# Redesigning a nanobody against a DUF465 domain, one mutant at a time

The target is a DUF465 domain-containing protein from Sphingomonadales.

Target sequence: MSEHGQDLHSLFPQATDRLHDLKLNDAHFRTLADRYHALLGEITPIEDGTAPASDERLEDLKKQRLALLDQIGTLIAAEPA

Starting nanobody sequence: QVQLQESGGGLVQPGGSLRLSCAASGSIDNFLRIGWYRQVPGKERELVATIVSRVYKEFADSARGRFTISRGNAKNTVYLQMNNLKPEDTAVYYCWSREDTPRGIQTWGQGTQVTVSS

Predicted structure:
Amino acid sequence: MSEHGQDLHSLFPQATDRLHDLKLNDAHFRTLADRYHALLGEITPIEDGTAPASDERLEDLKKQRLALLDQIGTLIAAEPA
Amino acid sequence: QVQLQESGGGLVQPGGSLRLSCAASGSIDNFLRIGWYRQVPGKERELVATIVSRVYKEFADSARGRFTISRGNAKNTVYLQMNNLKPEDTAVYYCWSREDTPRGIQTWGQGTQVTVSS
Repeated sequence: MSEHGQDLHSLFPQATDRLHDLKLNDAHFRTLADRYHALLGEITPIEDGTAPASDERLEDLKKQRLALLDQIGTLIAAEPA
Repeated sequence: QVQLQESGGGLVQPGGSLRLSCAASGSIDNFLRIGWYRQVPGKERELVATIVSRVYKEFADSARGRFTISRGNAKNTVYLQMNNLKPEDTAVYYCWSREDTPRGIQTWGQGTQVTVSS
């Protein structure tokens, strides 16, 4: 599934080089990014109406997405060596 | 569909401060990247500041060091705190967001006027 409109480069346009470095060199970042993309794959069909979910379930998934972005944003903002 | 409503604009003296608020309705949890643009009549809208979720912030060079952006914990609200305002900051300020979905739809508020003059 293409995620071009949802990828981390679209969310962090001033951080392209930093994201590239983290992807290559930081296993924790890769774990967070994988979880973020997995959450997008779950949320998008619910919002498009192609997968059923309660309002409570959808809200919980979206809260998890925001929490992942906080963690990812912290890694992006952390001073590179 | 989400709607964005700005408030907090007004007339202020040079060196003064204003705090703009952007209230979002609808499914704001889809707004992963949200922020502020401004427009002087006859010119294109220009970026002022954005925030990703609650932590990561980006600023235009003209705003860096004078403005801050934050997102409210309890509500779908984003704030732009503007300090040390200058006459060149006079503009209509728009709240803006882009859905992080394949559709990539941009959403704009109606705008709030900020005027910096003695």

Every structure and every binding outcome described here was computed; none was measured in a laboratory.

## 1. V52Y and E58Y

The first mutant changed two CDR2 residues of the starting nanobody, V52Y and E58Y, and it was a far poorer predicted binder. The starting design remained the incumbent. (Binder residues are numbered straight along the chain.)

In the incumbent, the binder's Val52 sat against the target's Leu11 and Phe12. Glu58 lay along Pro13 and Gln14, and its side chain hydrogen-bonded to the backbone of Gln14. The mutant had no reliable modelled pose, so its new contacts can't be read. One plausible reason is size: two bulky tyrosines replaced smaller side chains in a packed region.

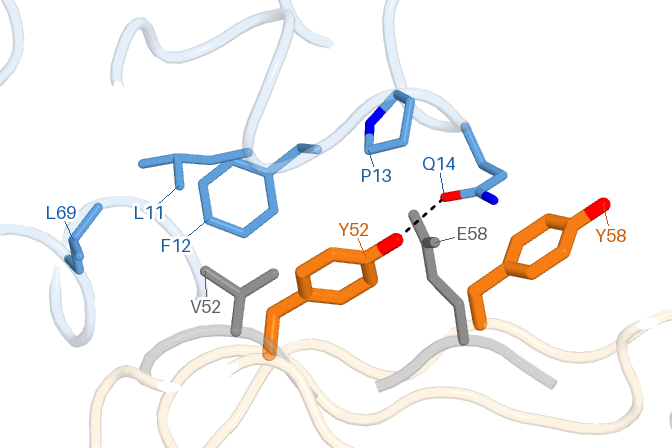
Close-up of V52Y and E58Y, with the old side chains in gray, the new ones in orange and target residues Leu11, Phe12, Pro13, Gln14 and Leu69 in blue. In every panel, a dashed line is a polar contact in that particular model; some don't hold up in repeat predictions, and the text doesn't count them.

## 2. V52I and P102L

This mutant paired V52I in CDR2 with P102L in CDR3. Predicted affinity was essentially unchanged, and the incumbent stayed.

Ile52 kept the contacts of Val52 with the target's Leu11 and Phe12, as might be expected from two similar greasy side chains. Pro102 had made no lasting contact with the target, whereas Leu102 rested on Thr44. Elsewhere the binder lost hydrogen bonds: from the Asp29 backbone to Arg65, from Asn30 to Lys62, and from the Ser53 side chain to the backbone of Leu66. The new packing and the lost polar contacts may have roughly cancelled out.

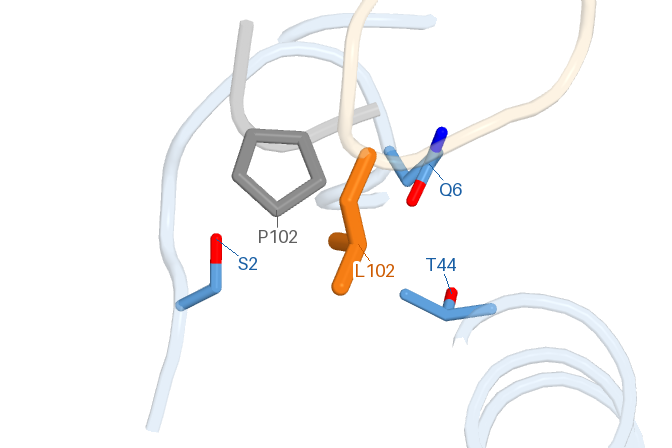
Close-up of P102L with target residues Ser2, Gln6 and Thr44.

## 3. N30Q and Y56M

Here the changes were N30Q in CDR1 and Y56M in CDR2. Together they were predicted to destabilize the complex severely, so neither was carried forward.

Asn30 had hydrogen-bonded to the target's Lys62. Tyr56 had packed on Phe12, Gly73, Ile76 and Ala77, a largely hydrophobic patch. The model did not settle on a trustworthy pose for the mutant, leaving no new contacts to compare. Losing the aromatic ring at position 56 may have mattered, but the longer side chain at position 30 can't be excluded as a cause.

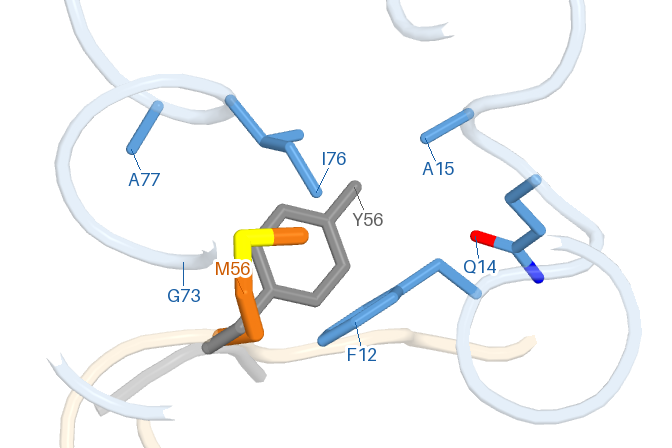
Close-up of Y56M with target residues Phe12, Gln14, Ala15, Gly73, Ile76 and Ala77.

## 4. R33K and G104S

The next mutant carried R33K in CDR1 and G104S in CDR3. It scored above the starting design and became the new incumbent.

Arg33 had packed on the target's Leu11 and Pro13. Lys33 let go of Pro13 but stayed on Leu11, and its side chain gained a hydrogen bond to that residue's backbone. Gly104 had made no lasting contact; Ser104 hydrogen-bonded to Gln6, something glycine has no side chain to do. The model also lost the salt bridge between the binder's Arg54 and Asp70, so the gain did not come from improvement everywhere. The added polar contacts are a reasonable explanation, though the two changes were not separated.

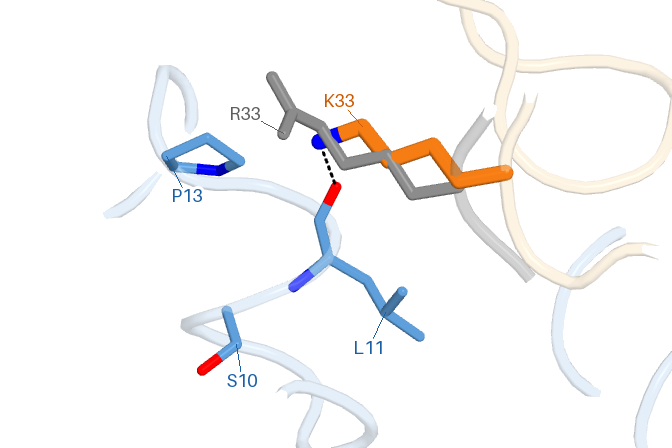
Close-up of R33K with target residues Ser10, Leu11 and Pro13.

## 5. V55G and D100K

V55G in CDR2 and D100K in CDR3 were tried together on the new incumbent. The mutant was inferior by a wide margin, and the incumbent held.

Val55 had packed on the target's Asp70, while Gly55 made only slight contact there. Asp100 had formed a salt bridge with Arg65, despite lying near the like-charged Glu47. With its charge reversed, Lys100 paired with Asp48 instead and packed on His4. Tyr56 also lost its contact with Ala77. One salt bridge thus replaced another, so charge pairing alone doesn't explain the drop; the loss of side-chain bulk at position 55 may have contributed.

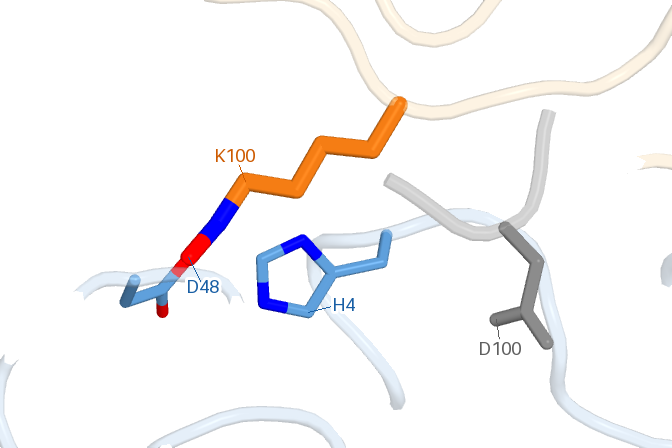
Close-up of D100K, with the old binder laid onto the new pose and target residues His4 and Asp48 shown.

## 6. S53G and P102A

This mutant combined S53G in CDR2 with P102A in CDR3. Predicted affinity increased, and both changes entered the incumbent.

In the starting design, the Ser53 side chain had hydrogen-bonded to Asp70 and to the backbone of Leu66. Gly53 only grazed Leu66, Leu69 and Asp70. Ala102 kept the contact Pro102 had made with Glu47 and added a hydrogen bond from its own backbone, which proline can't donate. Nearby, the binder's Arg54 regained its salt bridge with Asp70 and packed on Leu66, and the Asp100 backbone bonded to Arg65. These gains may have outweighed the loss of the serine, but the contacts can't say which change was responsible.

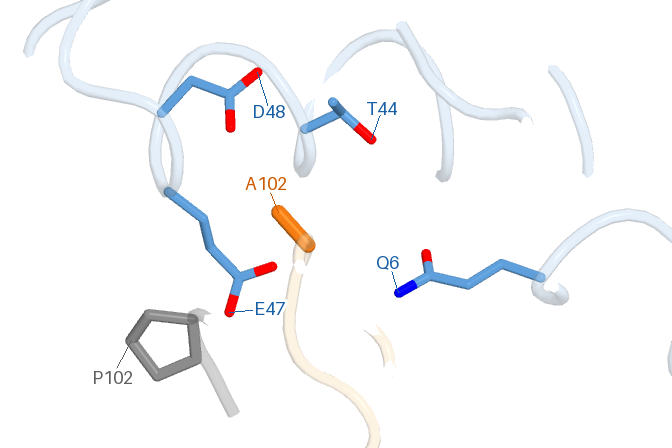
Close-up of P102A, with the old binder laid onto the new pose and target residues Gln6, Thr44, Glu47 and Asp48 shown.

## 7. K33M and Y56F

K33M in CDR1 and Y56F in CDR2 came next. The mutant scored below the incumbent, which was kept.

Met33 still packed on the target's Leu11 but lost the lysine's hydrogen bond to the Leu11 backbone, since methionine has no charged amine. Phe56 kept every listed contact of Tyr56: Phe12, Gly73, Ile76 and Ala77. Farther away, Asp100 lost its salt bridge with Lys62 and its backbone bond to Arg65. The lost polar contacts fit the result, but a cost from removing the tyrosine hydroxyl remains possible.

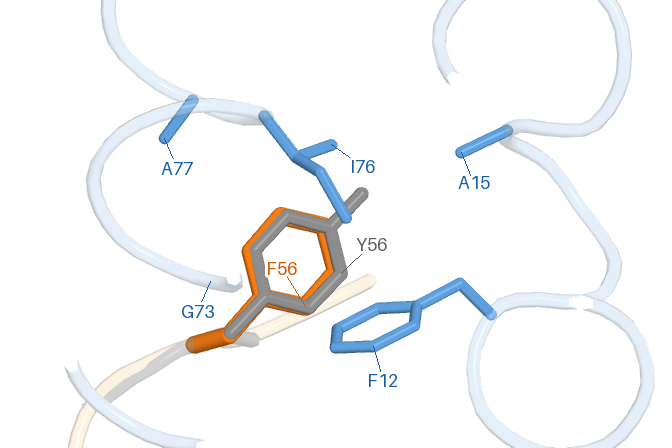
Close-up of Y56F with target residues Phe12, Ala15, Gly73, Ile76 and Ala77.

## 8. E58L and D100V

This pair swapped two acidic residues for greasy ones: E58L in CDR2 and D100V in CDR3. It was a poorer predicted binder, and the incumbent stood.

Glu58 had packed on the target's Pro13 and Gln14; Leu58 kept only Gln14. Asp100 had formed a salt bridge with Lys62 and a backbone hydrogen bond to Arg65. Val100 packed on Asp7 and Leu11 instead. An uncharged valine can't pair with lysine, which probably counted against the mutant.

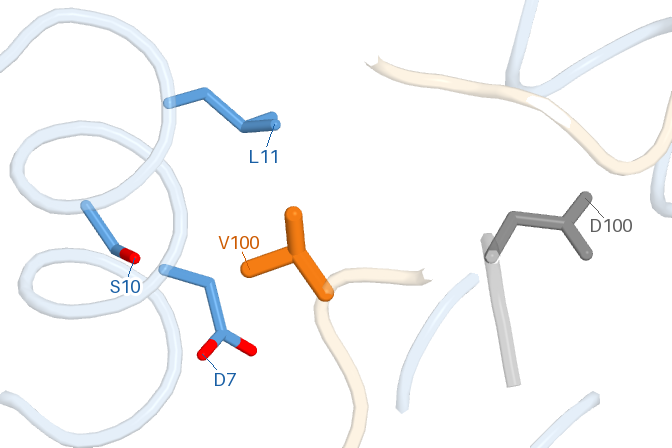
Close-up of D100V, with the old binder laid onto the new pose and target residues Asp7, Ser10 and Leu11 shown.

## 9. R54V and E58L

With R54V and E58L, both in CDR2, the complex was predicted to be destabilized. The incumbent was unchanged.

Arg54 had packed on the target's Leu66 and Asp70, formed a salt bridge with Asp70 and hydrogen-bonded to it through its backbone. Val54 retained only the backbone bond. Leu58 again touched Gln14 but not Pro13. The whole binding pose shifted as well, so the drop can't be pinned on one residue, though the loss of arginine's charge and reach is a likely part of it.

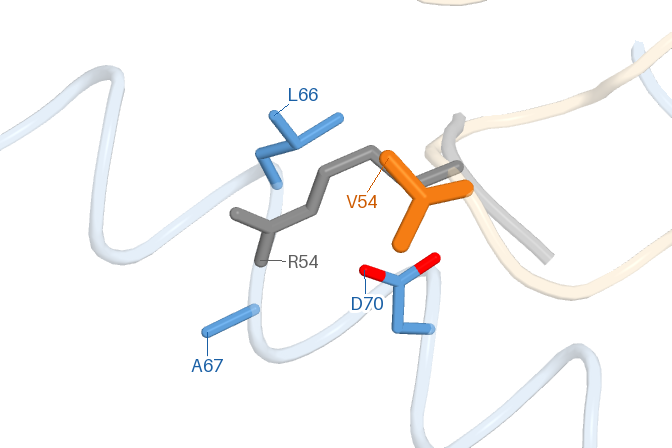
Close-up of R54V with target residues Leu66, Ala67 and Asp70.

## 10. D29E and D100Y

D29E in CDR1 and D100Y in CDR3 left the score about level with the incumbent, which was retained.

Asp29 had packed on the target's Leu66. Glu29 moved to Lys62 and Lys63 and gained a backbone hydrogen bond to Arg65, but came near the like-charged Glu59. Tyr100 gave up the salt bridge with Lys62 and packed on His4 and Gln6. Contacts were exchanged rather than simply lost, which is consistent with a near tie.

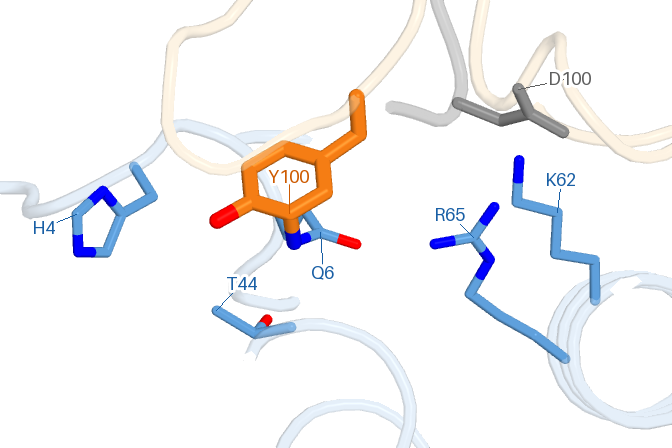
Close-up of D100Y with target residues His4, Gln6, Thr44, Lys62 and Arg65.

## 11. Y56L and T101S

Y56L in CDR2 and T101S in CDR3 made a mutant far inferior by the score. The incumbent remained in place.

Leu56 kept contact with the target's Phe12 and Ile76 but lost Gly73 and Ala77. Thr101 had hydrogen-bonded to Gln6 through its backbone, while Ser101 made only a faint contact with Glu47. Arg54 also lost its packing on Leu66 and Asp70. Leucine is greasy but smaller than tyrosine and not aromatic, which may explain the thinner coverage at position 56.

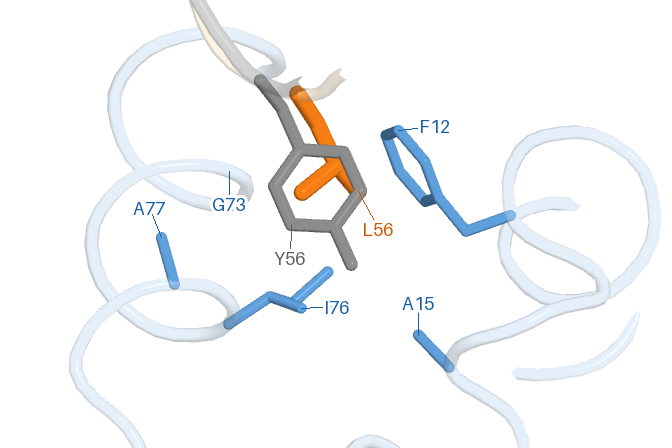
Close-up of Y56L with target residues Phe12, Ala15, Gly73, Ile76 and Ala77.

## 12. Y56A and D100N

Y56A in CDR2 was joined by D100N in CDR3. Predicted affinity decreased, and the incumbent was not replaced.

Ala56 touched only the target's Phe12. Asn100 lost the salt bridge with Lys62 but gained others: backbone hydrogen bonds to Gln6 and Arg65, and a side-chain bond to Tyr36. Those new polar contacts evidently did not rescue the score. The small alanine probably left much of the hydrophobic patch uncovered.

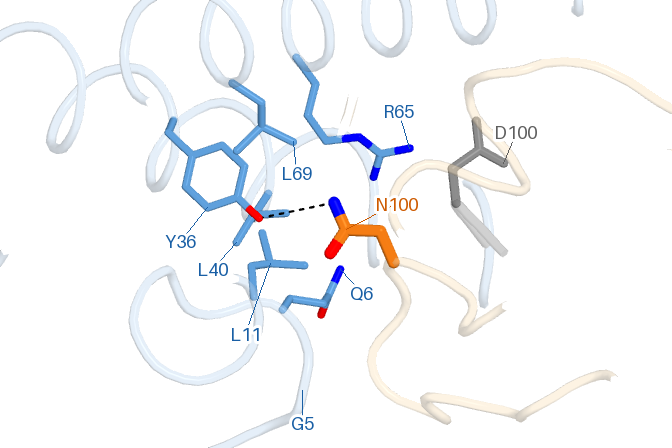
Close-up of D100N with target residues Gly5, Gln6, Leu11, Tyr36, Leu40, Arg65 and Leu69.

## 13. G53R and Y56R

Two arginines entered CDR2 through G53R and Y56R. The mutant was predicted to bind far more weakly than the incumbent, which carried on.

Gly53 had brushed the target's Leu66, Leu69 and Asp70, while Tyr56 covered Phe12, Gly73, Ile76 and Ala77. No dependable pose emerged for the mutant. Placing a charged side chain against a mostly greasy patch is a likely problem at position 56, and the added bulk at position 53 may have been another.

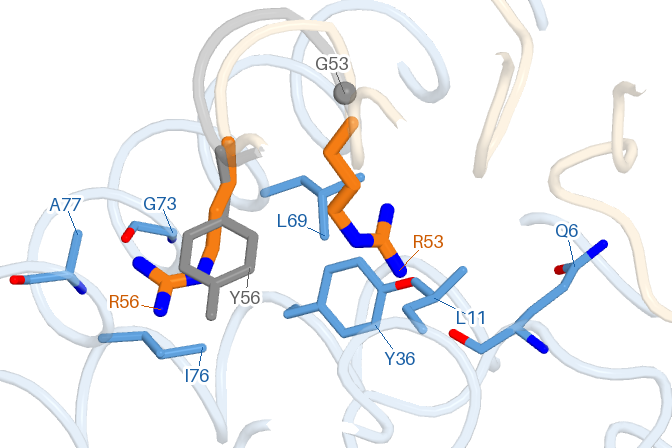
Close-up of Y56R and G53R, with the variant laid onto the earlier design's pose and target residues Gln6, Leu11, Tyr36, Leu69, Gly73, Ile76 and Ala77 shown.

## 14. R54M and Y56D

R54M and Y56D, again both in CDR2, scored far below the incumbent, and neither was kept.

The changes removed Arg54, with its salt bridge to the target's Asp70, and Tyr56, with its broad hydrophobic contact. The modelled pose was too uncertain to show what replaced them. A negative charge suits the greasy surface around Phe12 and Ile76 poorly, and methionine can't form the salt bridge; either could have hurt.

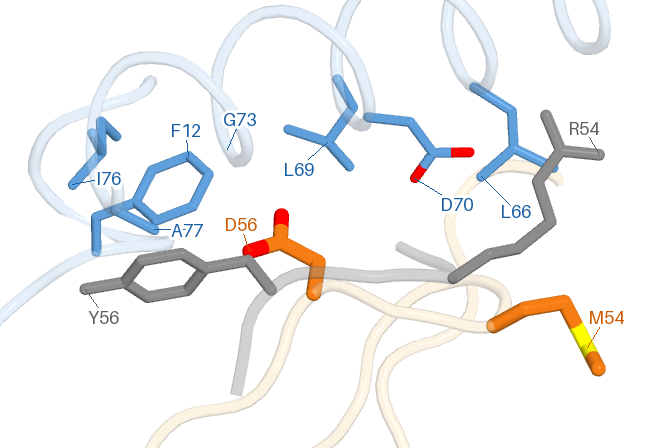
Close-up of Y56D and R54M, with the variant laid onto the earlier design's pose and target residues Phe12, Leu66, Leu69, Asp70, Gly73, Ile76 and Ala77 shown.

## 15. D29S and Y56Q

D29S in CDR1 and Y56Q in CDR2 gave a poorer predicted binder than the incumbent, which survived.

Ser29 left the target's Leu66, hydrogen-bonded to Glu59 and packed on Lys62 and Lys63. Gln56 held on to Phe12 and Ile76 but lost Gly73 and Ala77. Although several hydrogen bonds were gained around CDR1, the score fell. A polar, non-aromatic glutamine is probably a weaker match for the hydrophobic patch.

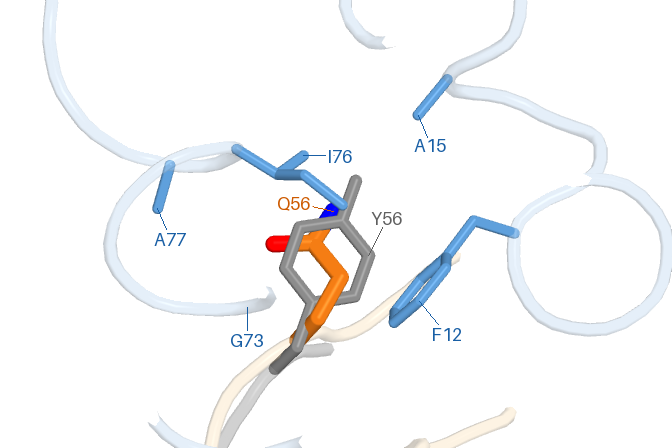
Close-up of Y56Q with target residues Phe12, Ala15, Gly73, Ile76 and Ala77.

## 16. R54F and A102Y

R54F in CDR2 and A102Y in CDR3 produced no meaningful change in predicted affinity. The incumbent kept its place.

Phe54 stayed packed on the target's Asp70 and kept the backbone hydrogen bond, but lost the salt bridge and the contact with Leu66. Ala102 had packed on Glu47 and bonded to it through its backbone; Tyr102 packed on Thr44 and Asp48 instead. The larger aromatic surfaces may have offset the lost polar contacts.

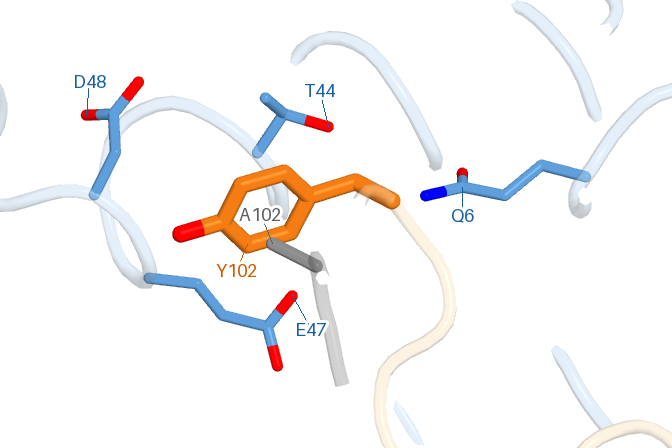
Close-up of A102Y with target residues Gln6, Thr44, Glu47 and Asp48.

## 17. Y56W and E58T

Y56W and E58T, both in CDR2, were predicted to destabilize the complex relative to the incumbent, which was kept.

Trp56 still packed on the target's Phe12, Gly73 and Ile76 but lost Ala77. Thr58 touched Gln14 and not Pro13, as expected of a shorter side chain. Tryptophan is aromatic but larger than tyrosine, so it may fit this site less well.

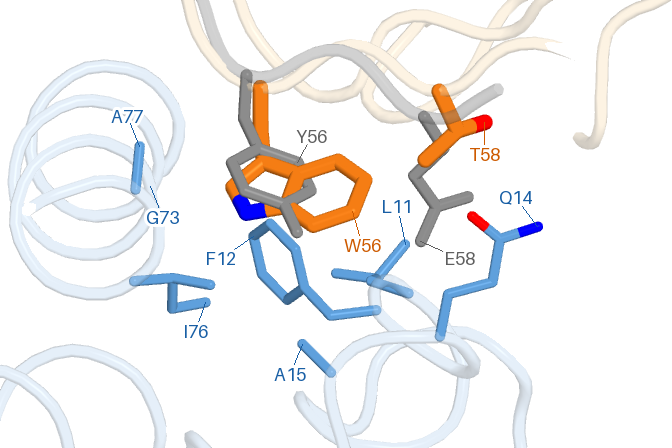
Close-up of Y56W and E58T with target residues Leu11, Phe12, Gln14, Ala15, Gly73, Ile76 and Ala77.

## 18. L32F and F59I

L32F in CDR1 and F59I in CDR2 were superior to the incumbent by the score, and the mutant replaced it.

Leu32 had packed on the target's Gln6 and Leu11. Phe32 kept both and added Arg65, in line with its larger aromatic side chain. Ile59 preserved the backbone hydrogen bond that Phe59 had made to Gln14. The broader contact at position 32 is the clearest visible gain, but a contribution from position 59 can't be ruled out.

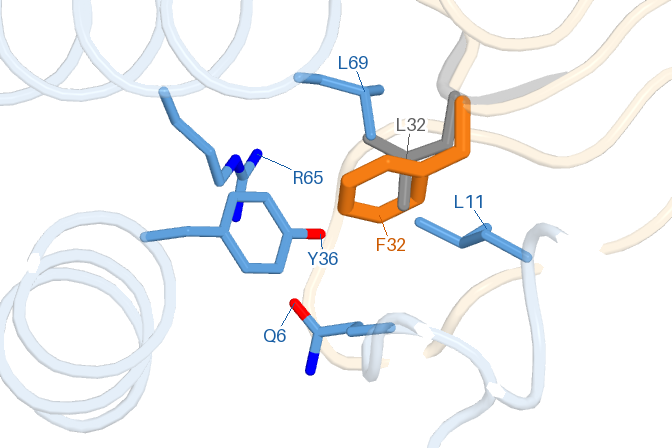
Close-up of L32F with target residues Gln6, Leu11, Tyr36, Arg65 and Leu69.

## 19. R54Y and E58Y

R54Y and E58Y in CDR2 lowered predicted affinity, so the incumbent stayed.

Tyr54 kept its packing on the target's Leu66 and its backbone hydrogen bond to Asp70, but lost the salt bridge and packing on Asp70. Tyr58 touched Gln14 without Pro13. Tyrosine carries no positive charge to pair with Asp70, a probable cost.

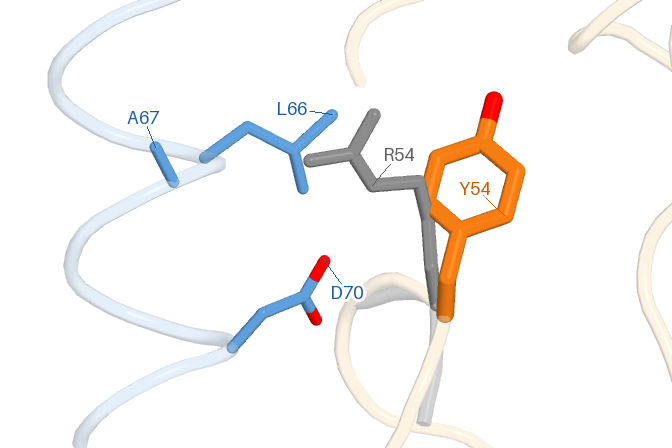
Close-up of R54Y with target residues Leu66, Ala67 and Asp70.

## The best design

The mutant with L32F and F59I was the best overall. It also carried R33K, S53G, P102A and G104S, and it scored far above the starting design.

Final nanobody sequence: QVQLQESGGGLVQPGGSLRLSCAASGSIDNFFKIGWYRQVPGKERELVATIVGRVYKEIADSARGRFTISRGNAKNTVYLQMNNLKPEDTAVYYCWSREDTARSIQTWGQGTQVTVSS

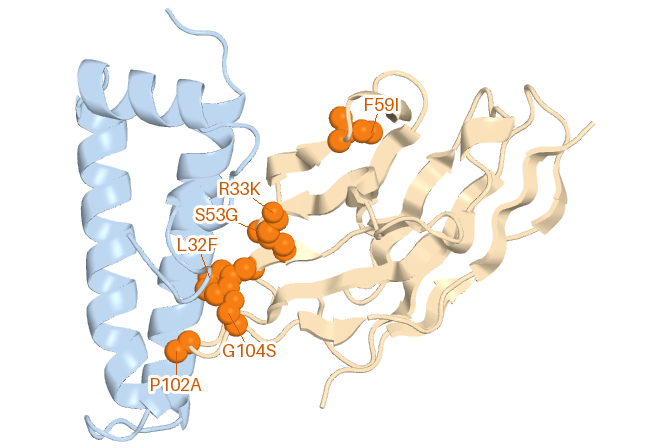
The whole final complex, with the target in pale blue, the binder in pale orange and the side chains that differ from the start as orange spheres.

## What this target wants from a binder

Changes always came in pairs, so these lessons are what the predictions favor, not isolated effects.

The firmest pattern is at position 56. Tyrosine covers the target's Phe12, Gly73, Ile76 and Ala77, and every mutant that replaced it scored lower. Avoid charged, polar or small side chains there; even phenylalanine, which kept the contacts, came with a lower score.

At position 54, arginine suits Asp70 and Leu66. Valine, methionine and tyrosine accompanied losses, though phenylalanine came out level in its pair. At position 58, keep glutamate: all its replacements accompanied losses, and wherever the pose was readable, contact with Pro13 disappeared.

Near Leu11, the predictions favor lysine at position 33 and phenylalanine at 32. Position 52 accepts valine or isoleucine, while tyrosine looks risky. Glycine at 53 is favored over serine, and arginine is a poor bet. Keep valine at 55, since glycine accompanied a large loss.

In CDR3, aspartate at 100 pairs with Lys62. Lysine, valine and asparagine accompanied losses, but tyrosine held level. Alanine at 102 and serine at 104 belong to the best design, though their separate contributions remain unknown.